Researcher: The target is the ferredoxin subunit of bacterial phenylpropionate dioxygenase.
Target sequence: MTWIRACEIDAVDDGEATVLQRSPEPPVAVFNVGGEFFATDDTCTHDNYSLADGYIDDEVVECPLHMAKFCIRTGKVLSPPATRGLTSYPVKVEDGAVYVDV
Starting binder, the first reference: SRRAAALEILREVVAEHDEELRNPRGGAIRRVRRISVDRARREAGVSAKEAGRMFWEEYKAVYVQ

Predicted starting complex, target first:
């Protein structure tokens, strides 16, 4: 378990997301929902695309390619065409920054 | 109305970034969305949430399907 600093809390506004790049591991999307931060895999499980670019409404993100929906809080898949969920990662806010437990 | 003004702004921004949105990479969609929302809030007085929803509707209407 390793906490990685993902961003400043002020870098991501409510209803927005950013990407924590990792190597060699896949990127992690970090979402701000109502001032609370969540982290999931950034790659849509249907068609490899960044979910940080998706539409965020409440705790749901919609992939911009084929409109697959995922729960931001849990990573669960909510609609086709995706059939697999995302890994969800614990987050914490400390000293004005968002950390993700990868 | 504020909504009509916001829609006009969103369509203008989308048109200005047309090539980027047709072949989006490197966070282009969320960057253009932020530009659109910031302008709609400032110039038309709509909320960030409403502008964001309007941007997504416009994006889908033009580039998806």
């Amino acid at each position: 378990m390793t906490w990685i600093r993902a961003c400043e809390i002020d870098a991501v506004d409510d209803g927005e997301a950013t990407v924590l790049q990792r190597s060699p591991e896949p990127p992690v999307a970090v979402f701000n929902v109502g001032g609370e931060f969540f982290a999931t895999d950034d790659t849509c499980t249907h068609d490899n695309y960044s979910l940080a670019d998706g539409y965020i409404d409440d705790e749901v993100v919609e992939c911009p390619l084929h409109m697959a929906k995922f729960c931001i809080r849990t990573g669960k898949v909510l609609s086709p065409p995706a059939t697999r969920g995302l890994t969800s990662y614990p987050v914490k806010v400390e000293d004005g920054a968002v950390y993700v437990d990868v | 109305s504020r909504r009509a003004a916001a829609l006009e702004i969103l369509r203008e921004v989308v048109a200005e970034h047309d090539e980027e949105l047709r072949n989006p990479r490197g966070g282009a969609i969320r960057r253009v969305r932020r530009i659109s929302v910031d302008r709609a809030r400032r110039e038309a007085g709509v909320s960030a949430k409403e502008a964001g929803r309007m941007f997504w509707e416009e994006y889908k209407a033009v580039y998806v399907q």
Structures here are computed, and every binding label likewise rests on calculated interface scores, not on experiments. The first change is isoleucine in place of Arg33. This binder residue sits in helix 2 and only grazes the target's Gly15 and Glu16. What happens?

Modeller: The change is predicted to destabilize the complex, so the starting design stays the reference. The model does not place the new side chain reliably, which leaves no contacts to interpret. A likely factor is charge: isoleucine gives up a positive group near the target's acidic Glu16.

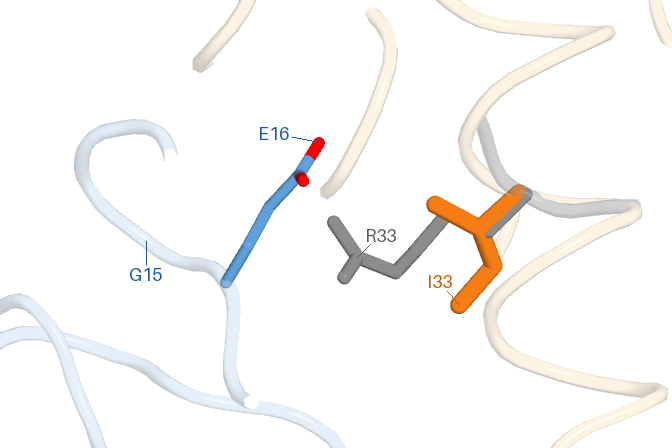
Isoleucine in place of Arg33, laid onto the reference's pose, with the old side chain gray, the new one orange and the target's Gly15 and Glu16 blue. Only one of the repeated predictions is pictured each time, with dashes for its possible hydrogen bonds; the text follows the consensus of the predictions, so the two can differ.

Researcher: Next, tyrosine in place of Trp56. In helix 3 of the binder, Trp56 lies against the target's Gly54, Tyr55, Pro64 and Met67.

Modeller: Predicted stability is essentially unchanged, and the reference stays. Tyr56 keeps only the contact with the target's Tyr55. The contacts alone would suggest a loss, so they don't explain this result.

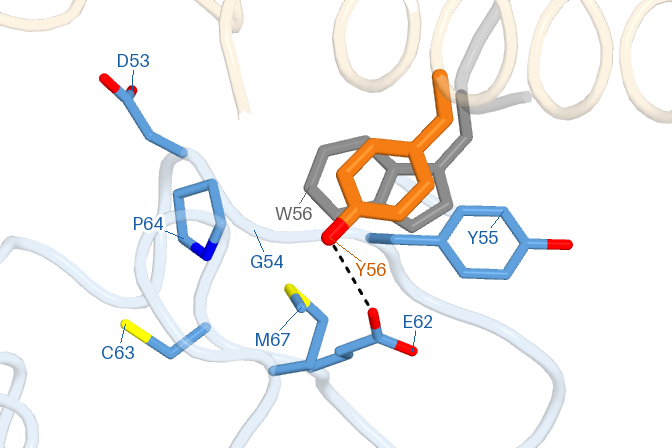
Tyrosine in place of Trp56, near the target's Gly54, Tyr55, Pro64 and Met67.

Researcher: What about serine in place of Asp38? It is in helix 2 of the binder and has no steady contact with the target.

Modeller: This design is predicted to stabilize the complex, and it becomes the reference. Ser38 doesn't touch the target either, but contacts appear elsewhere in the binder. The backbone of Ile29 now hydrogen-bonds to the target's Asp53, the Arg33 side chain to the backbone of the target's Gly54, and the Trp56 side chain to the target's Glu62. Removing a negative charge may ease long-range repulsion from the target's acidic residues, though no direct contact shows it.

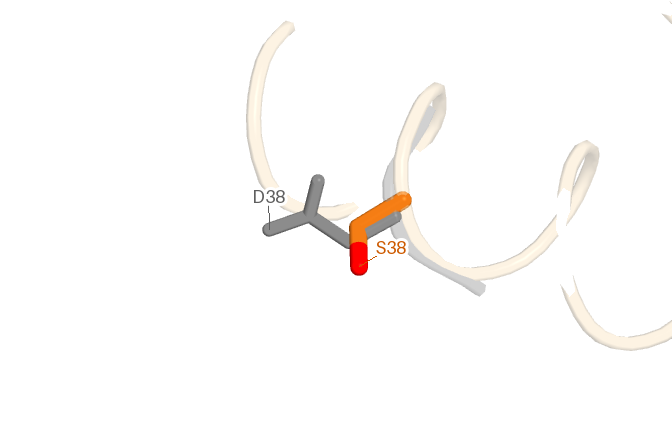
Serine in place of Asp38, with no target residue close enough to be drawn.

Researcher: On that new reference, tryptophan in place of Tyr59. The tyrosine, in helix 3, rests against the target's Pro64.

Modeller: The complex is predicted to be destabilized, so the reference is kept. Trp59 still rests against Pro64, so its own contact doesn't account for the drop. Elsewhere, the hydrogen bonds from Arg33 to Gly54 and from Trp56 to Glu62 disappear, which may be part of the cost.

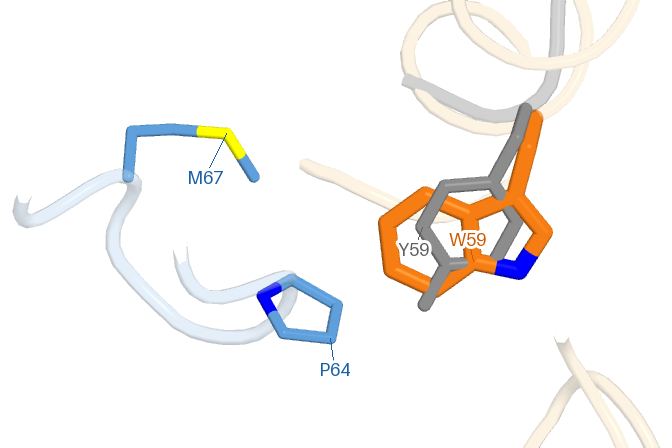
Tryptophan in place of Tyr59, near the target's Pro64 and Met67.

Researcher: Now the loop before helix 2: isoleucine in place of Pro24, which sits against the target's Tyr49.

Modeller: Despite a busier local interface, this design is predicted to destabilize the complex, and the reference stays. Ile24 touches the target's Tyr49, Pro64 and Leu65, and its backbone hydrogen-bonds to Tyr49. Binder Arg25 also gains a salt bridge with the target's Asp47 and a side-chain hydrogen bond to the backbone of Asn48. Against that, Ile29 loses its backbone hydrogen bond to Asp53, and Trp56 its contact with Gly54. The contacts don't settle why the balance is unfavorable.

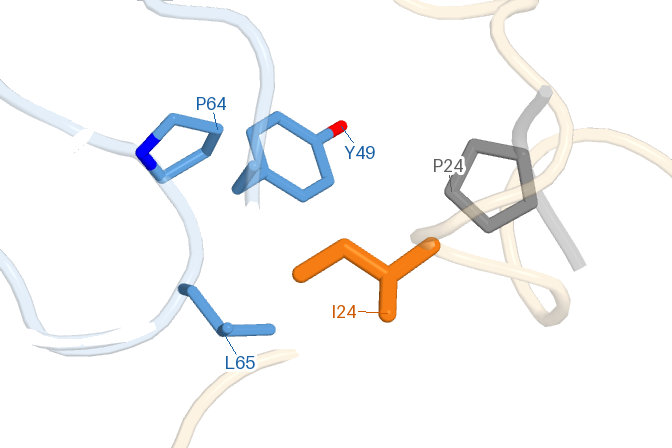
Isoleucine in place of Pro24, near the target's Tyr49, Pro64 and Leu65.

Researcher: At the other end of the binder, tyrosine in place of Val64. The valine is in the closing loop, against the target's Met67.

Modeller: Here too the change is predicted to destabilize the complex, and it is not carried forward. Tyr64 has no reliable modelled position. Its much larger side chain may simply not suit the space that valine fills.

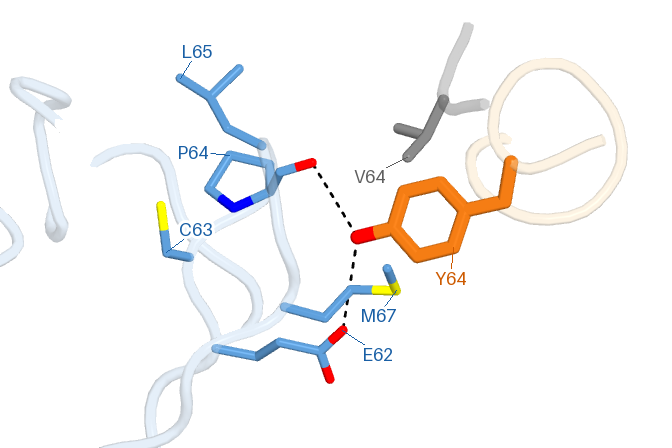
Tyrosine in place of Val64, near the target's Pro64, Leu65 and Met67.

Researcher: Then glutamine in place of Arg53, a helix 3 residue lying against the target's Tyr55.

Modeller: The prediction is a destabilized complex, and the reference holds. Gln53 makes only slight contact with Tyr55. The hydrogen bonds from Arg33 to Gly54 and from Trp56 to Glu62 are lost, along with Trp56's packing against Glu62. Glutamine is shorter than arginine and uncharged, so it probably covers Tyr55 less well.

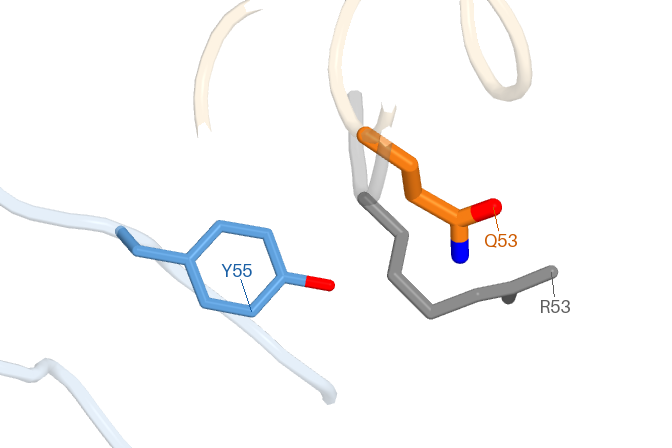
Glutamine in place of Arg53, near the target's Tyr55.

Researcher: Let's revisit tyrosine in place of Trp56, now on the current reference. There the tryptophan touches the target's Gly54, Tyr55, Glu62, Cys63 and Pro64, and hydrogen-bonds to Glu62.

Modeller: This time the change is predicted to destabilize the complex, so Trp56 stays. Tyr56 keeps Gly54 and Tyr55 but loses the rest, including the hydrogen bond. That bond was absent when the same change was neutral, so tryptophan may simply have more to lose here.

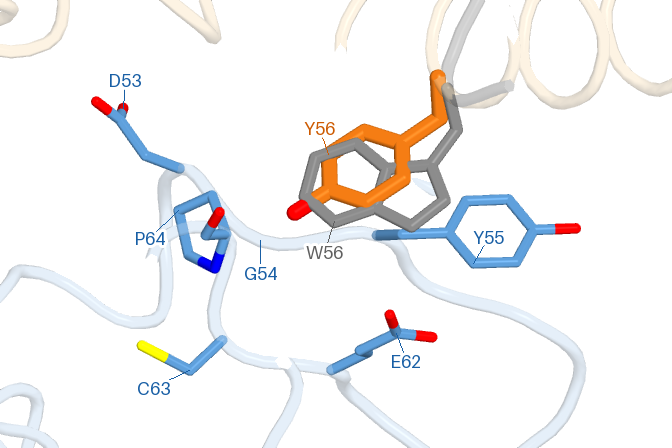
Tyrosine in place of Trp56 on the later reference, near the target's Gly54, Tyr55, Glu62, Cys63 and Pro64.

Researcher: Three changes together: glutamate in place of Gly27, tyrosine in place of Arg53 and leucine in place of Trp56. Gly27, in the loop, just brushes the target's Asp53. Arg53 and Trp56 have the contacts already described.

Modeller: The combination is predicted to destabilize the complex strongly, and the reference is unchanged. None of the three new side chains is placed reliably, and their effects can't be separated. One plausible contributor is glutamate's negative charge near the target's Asp53.

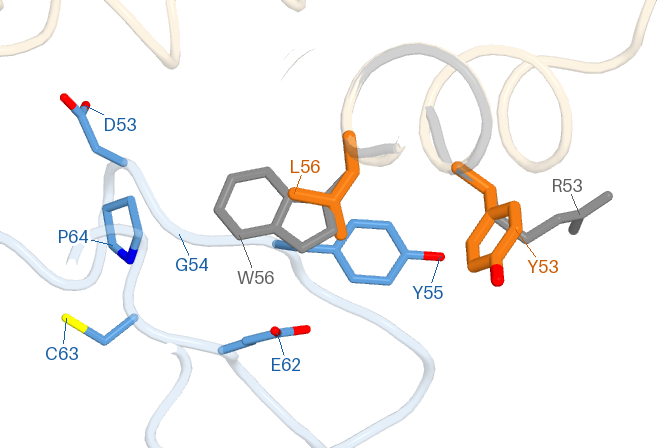
Leucine in place of Trp56 and tyrosine in place of Arg53, laid onto the reference's pose near the target's Gly54, Tyr55, Glu62 and Pro64.

Researcher: What does arginine in place of Gly52 do? This helix 3 glycine has only slight contact with the target's Tyr55.

Modeller: It is predicted to stabilize the complex by a large margin, and this design becomes the reference. The Arg52 side chain hydrogen-bonds to the backbone of the target's Asp14 and lies against Gly15. Binder Arg33 also gains side-chain hydrogen bonds to the backbones of the target's Ala52 and Asp53. A long, positively charged side chain probably suits this stretch, which carries the acidic Asp14 and Glu16.

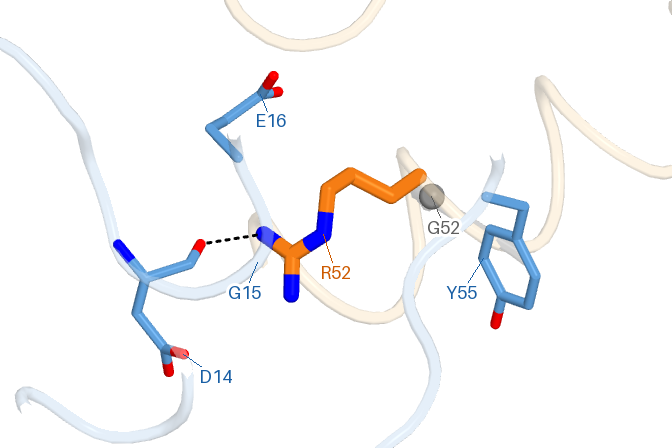
Arginine in place of Gly52, near the target's Asp14, Gly15, Glu16 and Tyr55.

Researcher: On the arginine design, another trio: glutamate in place of Leu7, phenylalanine in place of Ser36 and tryptophan in place of Tyr59. Leu7 in helix 1 and Ser36 in helix 2 have no steady target contact, while Tyr59 rests against the target's Pro64.

Modeller: Together they are predicted to stabilize the complex, and this design is the new reference. Glu7 and Phe36 still don't touch the target. Trp59 stays against Pro64 and adds a side-chain hydrogen bond to its backbone. Pro24 trades its packing on Tyr49 for a backbone hydrogen bond to it, while Ile29 loses its backbone hydrogen bond to Asp53 and Trp56 its contact with Met67. Tryptophan at 59 was unfavorable alone on an earlier reference, so the gain can't be assigned to any one change.

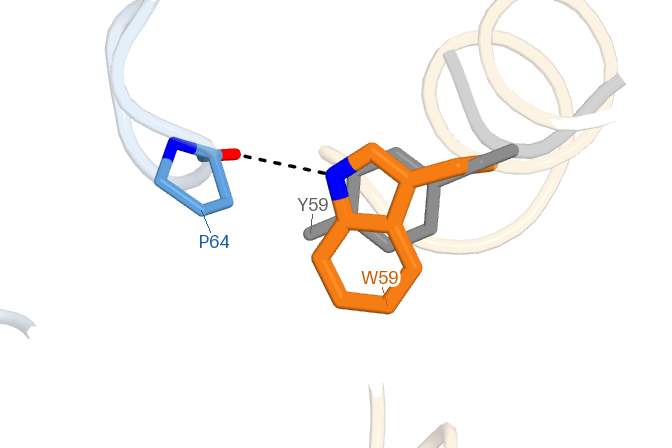
Tryptophan in place of Tyr59, near the target's Pro64.

Researcher: Now lysine in place of Arg34, in helix 2. The arginine forms a salt bridge with the target's Glu16 and a side-chain hydrogen bond to the backbone of Ala17.

Modeller: Little changes in predicted stability, and the reference stays. Lys34 only skims Glu16. Its retained positive charge may be enough near that acidic residue, even without the closer contacts.

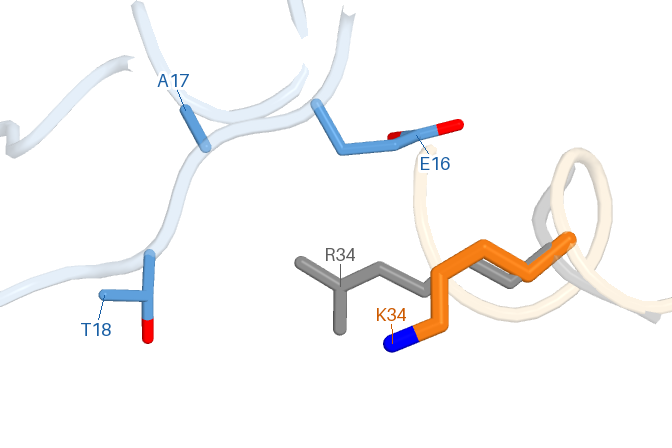
Lysine in place of Arg34, near the target's Glu16, Ala17 and Thr18.

Researcher: The same swap one turn earlier: lysine in place of Arg30. This arginine touches the target's Ala52 and Asp53, with both a salt bridge and a backbone hydrogen bond to Asp53.

Modeller: At this position lysine is predicted to destabilize the complex, so Arg30 is kept. Lys30 still touches Asp53 and its side chain hydrogen-bonds to the backbone of Ala17, but the salt bridge is gone. Arg34 loses its bonds to Glu16 and Ala17, while Pro24 regains contact with Tyr49 and Ile29 its backbone hydrogen bond to Asp53. Positive charge alone seems insufficient here; the lost salt bridges are the likelier cost.

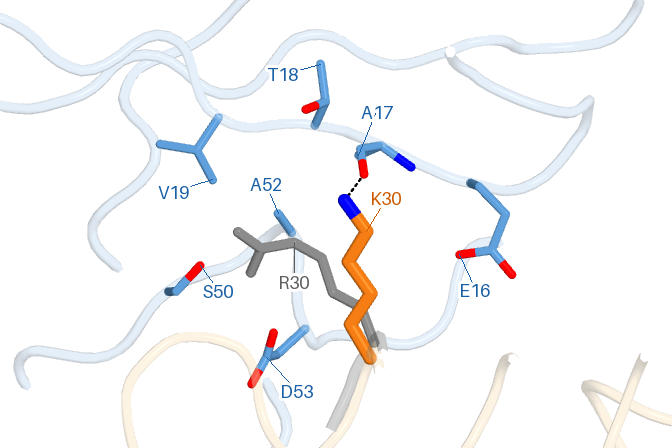
Lysine in place of Arg30, near the target's Glu16, Ala17, Ala52 and Asp53.

Researcher: And phenylalanine in place of Trp59, which rests against the target's Pro64 and hydrogen-bonds to its backbone?

Modeller: That is predicted to destabilize the complex, leaving the reference as it was. Phe59 has only a light touch on Pro64, and Trp56 loses contact with Gly54 and Cys63. Phenylalanine is smaller than tryptophan and has no side-chain group to form the hydrogen bond, which fits the result.

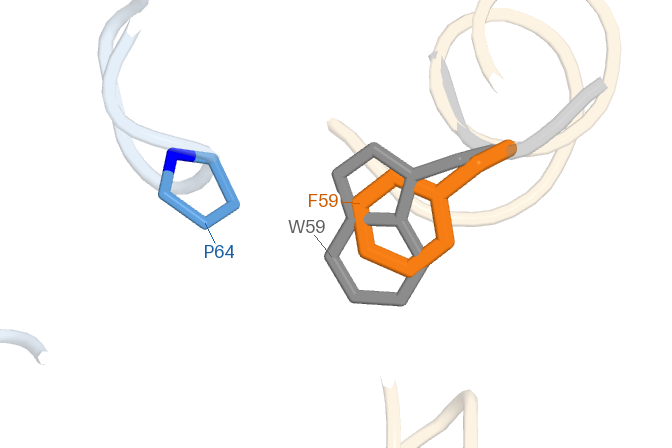
Phenylalanine in place of Trp59, near the target's Pro64.

Researcher: Another set of three: arginine in place of Ile29, tyrosine in place of Trp59 and leucine in place of Val64. Ile29, in helix 2, sits against the target's Tyr49, Asp53 and Pro64. Trp59 is bound to Pro64 as before, and Val64 touches Met67.

Modeller: The set is predicted to destabilize the complex severely, and it is dropped. No new side chain has a dependable position, and the separate effects are unknown. Putting a charged residue where Ile29 meets Tyr49 and Pro64 may contribute.

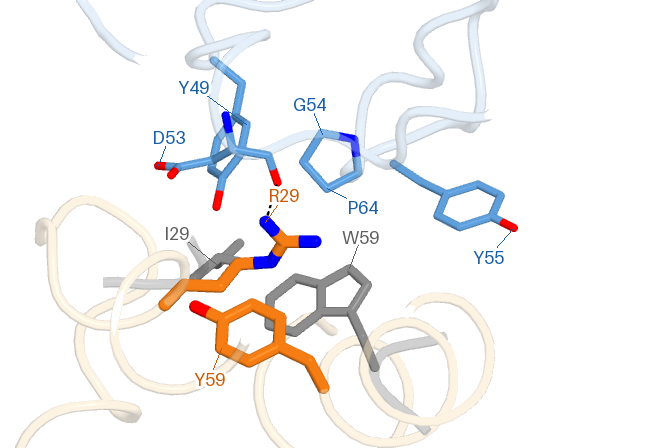
Arginine in place of Ile29 and tyrosine in place of Trp59, near the target's Tyr49, Asp53 and Pro64.

Researcher: What if the charge at 52 is reversed, with glutamate in place of Arg52? The arginine hydrogen-bonds to the backbone of the target's Asp14 and lies against Gly15.

Modeller: A strong destabilization of the complex is predicted, and Arg52 remains. Glu52 sits close to the target's Glu16, so repulsion between two negative charges is the likely reason. Elsewhere, Arg30 loses its salt bridge with Asp53 and its contact with Ala52, and Pro24 its backbone hydrogen bond to Tyr49. New bonds from Arg30 to the Ala17 backbone and from Lys60 to Glu62 don't make up for it.

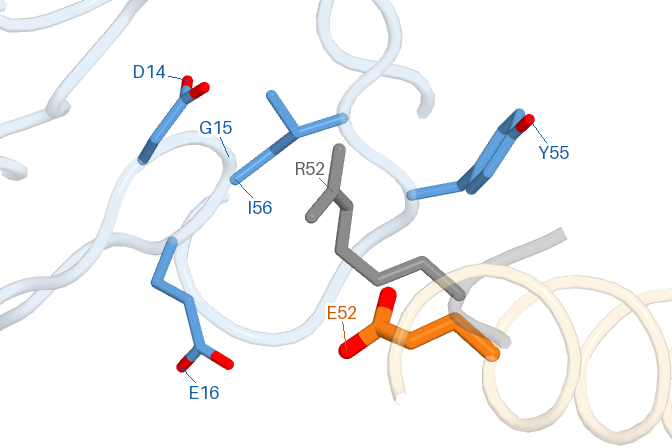
Glutamate in place of Arg52, near the target's Asp14, Gly15 and Glu16.

Researcher: Back to the loop: lysine in place of Pro24, whose backbone hydrogen-bonds to the target's Tyr49.

Modeller: The predicted stability stays about level, so the reference is retained. Lys24 keeps the backbone hydrogen bond and adds contacts with Tyr49 and Leu65, while Gly27 gains a backbone hydrogen bond to Asp53. The contacts don't explain why these additions bring no predicted benefit.

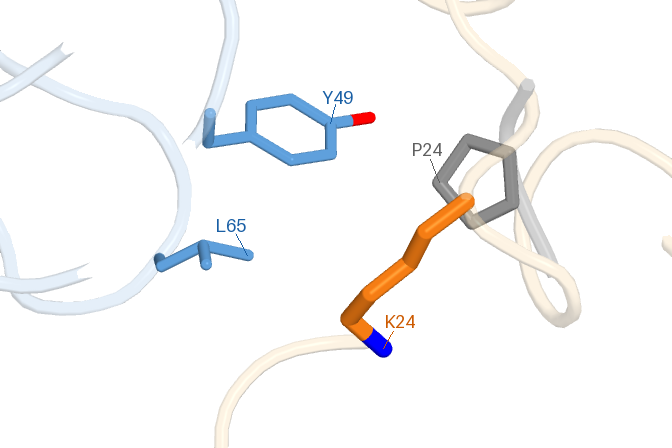
Lysine in place of Pro24, near the target's Tyr49 and Leu65.

Researcher: Which design is best overall?

Modeller: The one combining serine at 38, arginine at 52, glutamate at 7, phenylalanine at 36 and tryptophan at 59. Compared with the start, it is predicted to stabilize the complex by a large margin.
Best design: SRRAAAEEILREVVAEHDEELRNPRGGAIRRVRRIFVSRARREAGVSAKEARRMFWEEWKAVYVQ

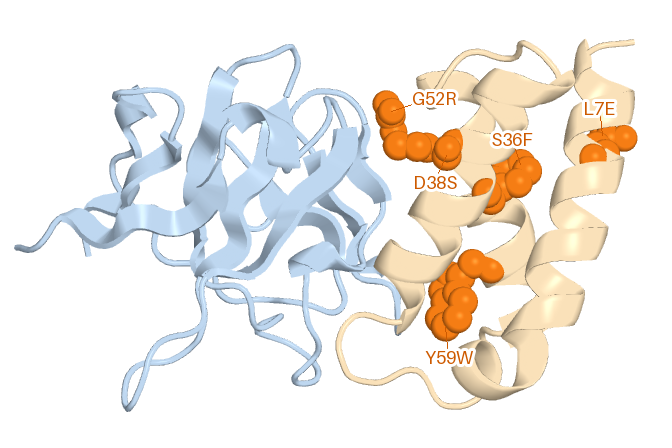
The whole final complex, with the target pale blue, the binder pale orange and the side chains that differ from the start as orange spheres.

Researcher: So what does this target want from a binder?

Modeller: The predictions favor positive charge facing its acidic patches. Arginine at 52 has the clearest support: it far outranks both glycine and glutamate. Arginine also does better than lysine at 30, by Asp53, whereas 34, by Glu16, accepts either. At 33 and 53, replacing arginine with isoleucine or glutamine is unfavorable.

The other need is aromatic and apolar surface around Tyr55 and Pro64. Tryptophan is favored at 56 once it bonds to Glu62. At 59 it beats phenylalanine in the final setting, but its advantage over tyrosine was seen only alongside other changes. Valine at 64 is preferred to tyrosine, and Ile29 is best left apolar, though arginine there was tested only in a group. Position 24 tolerates lysine but not isoleucine.

What to avoid, then, is negative charge near Glu16, and probably near Asp53 too. Residues away from the interface also matter, as serine at 38 shows, and a longer list of contacts does not guarantee a better prediction.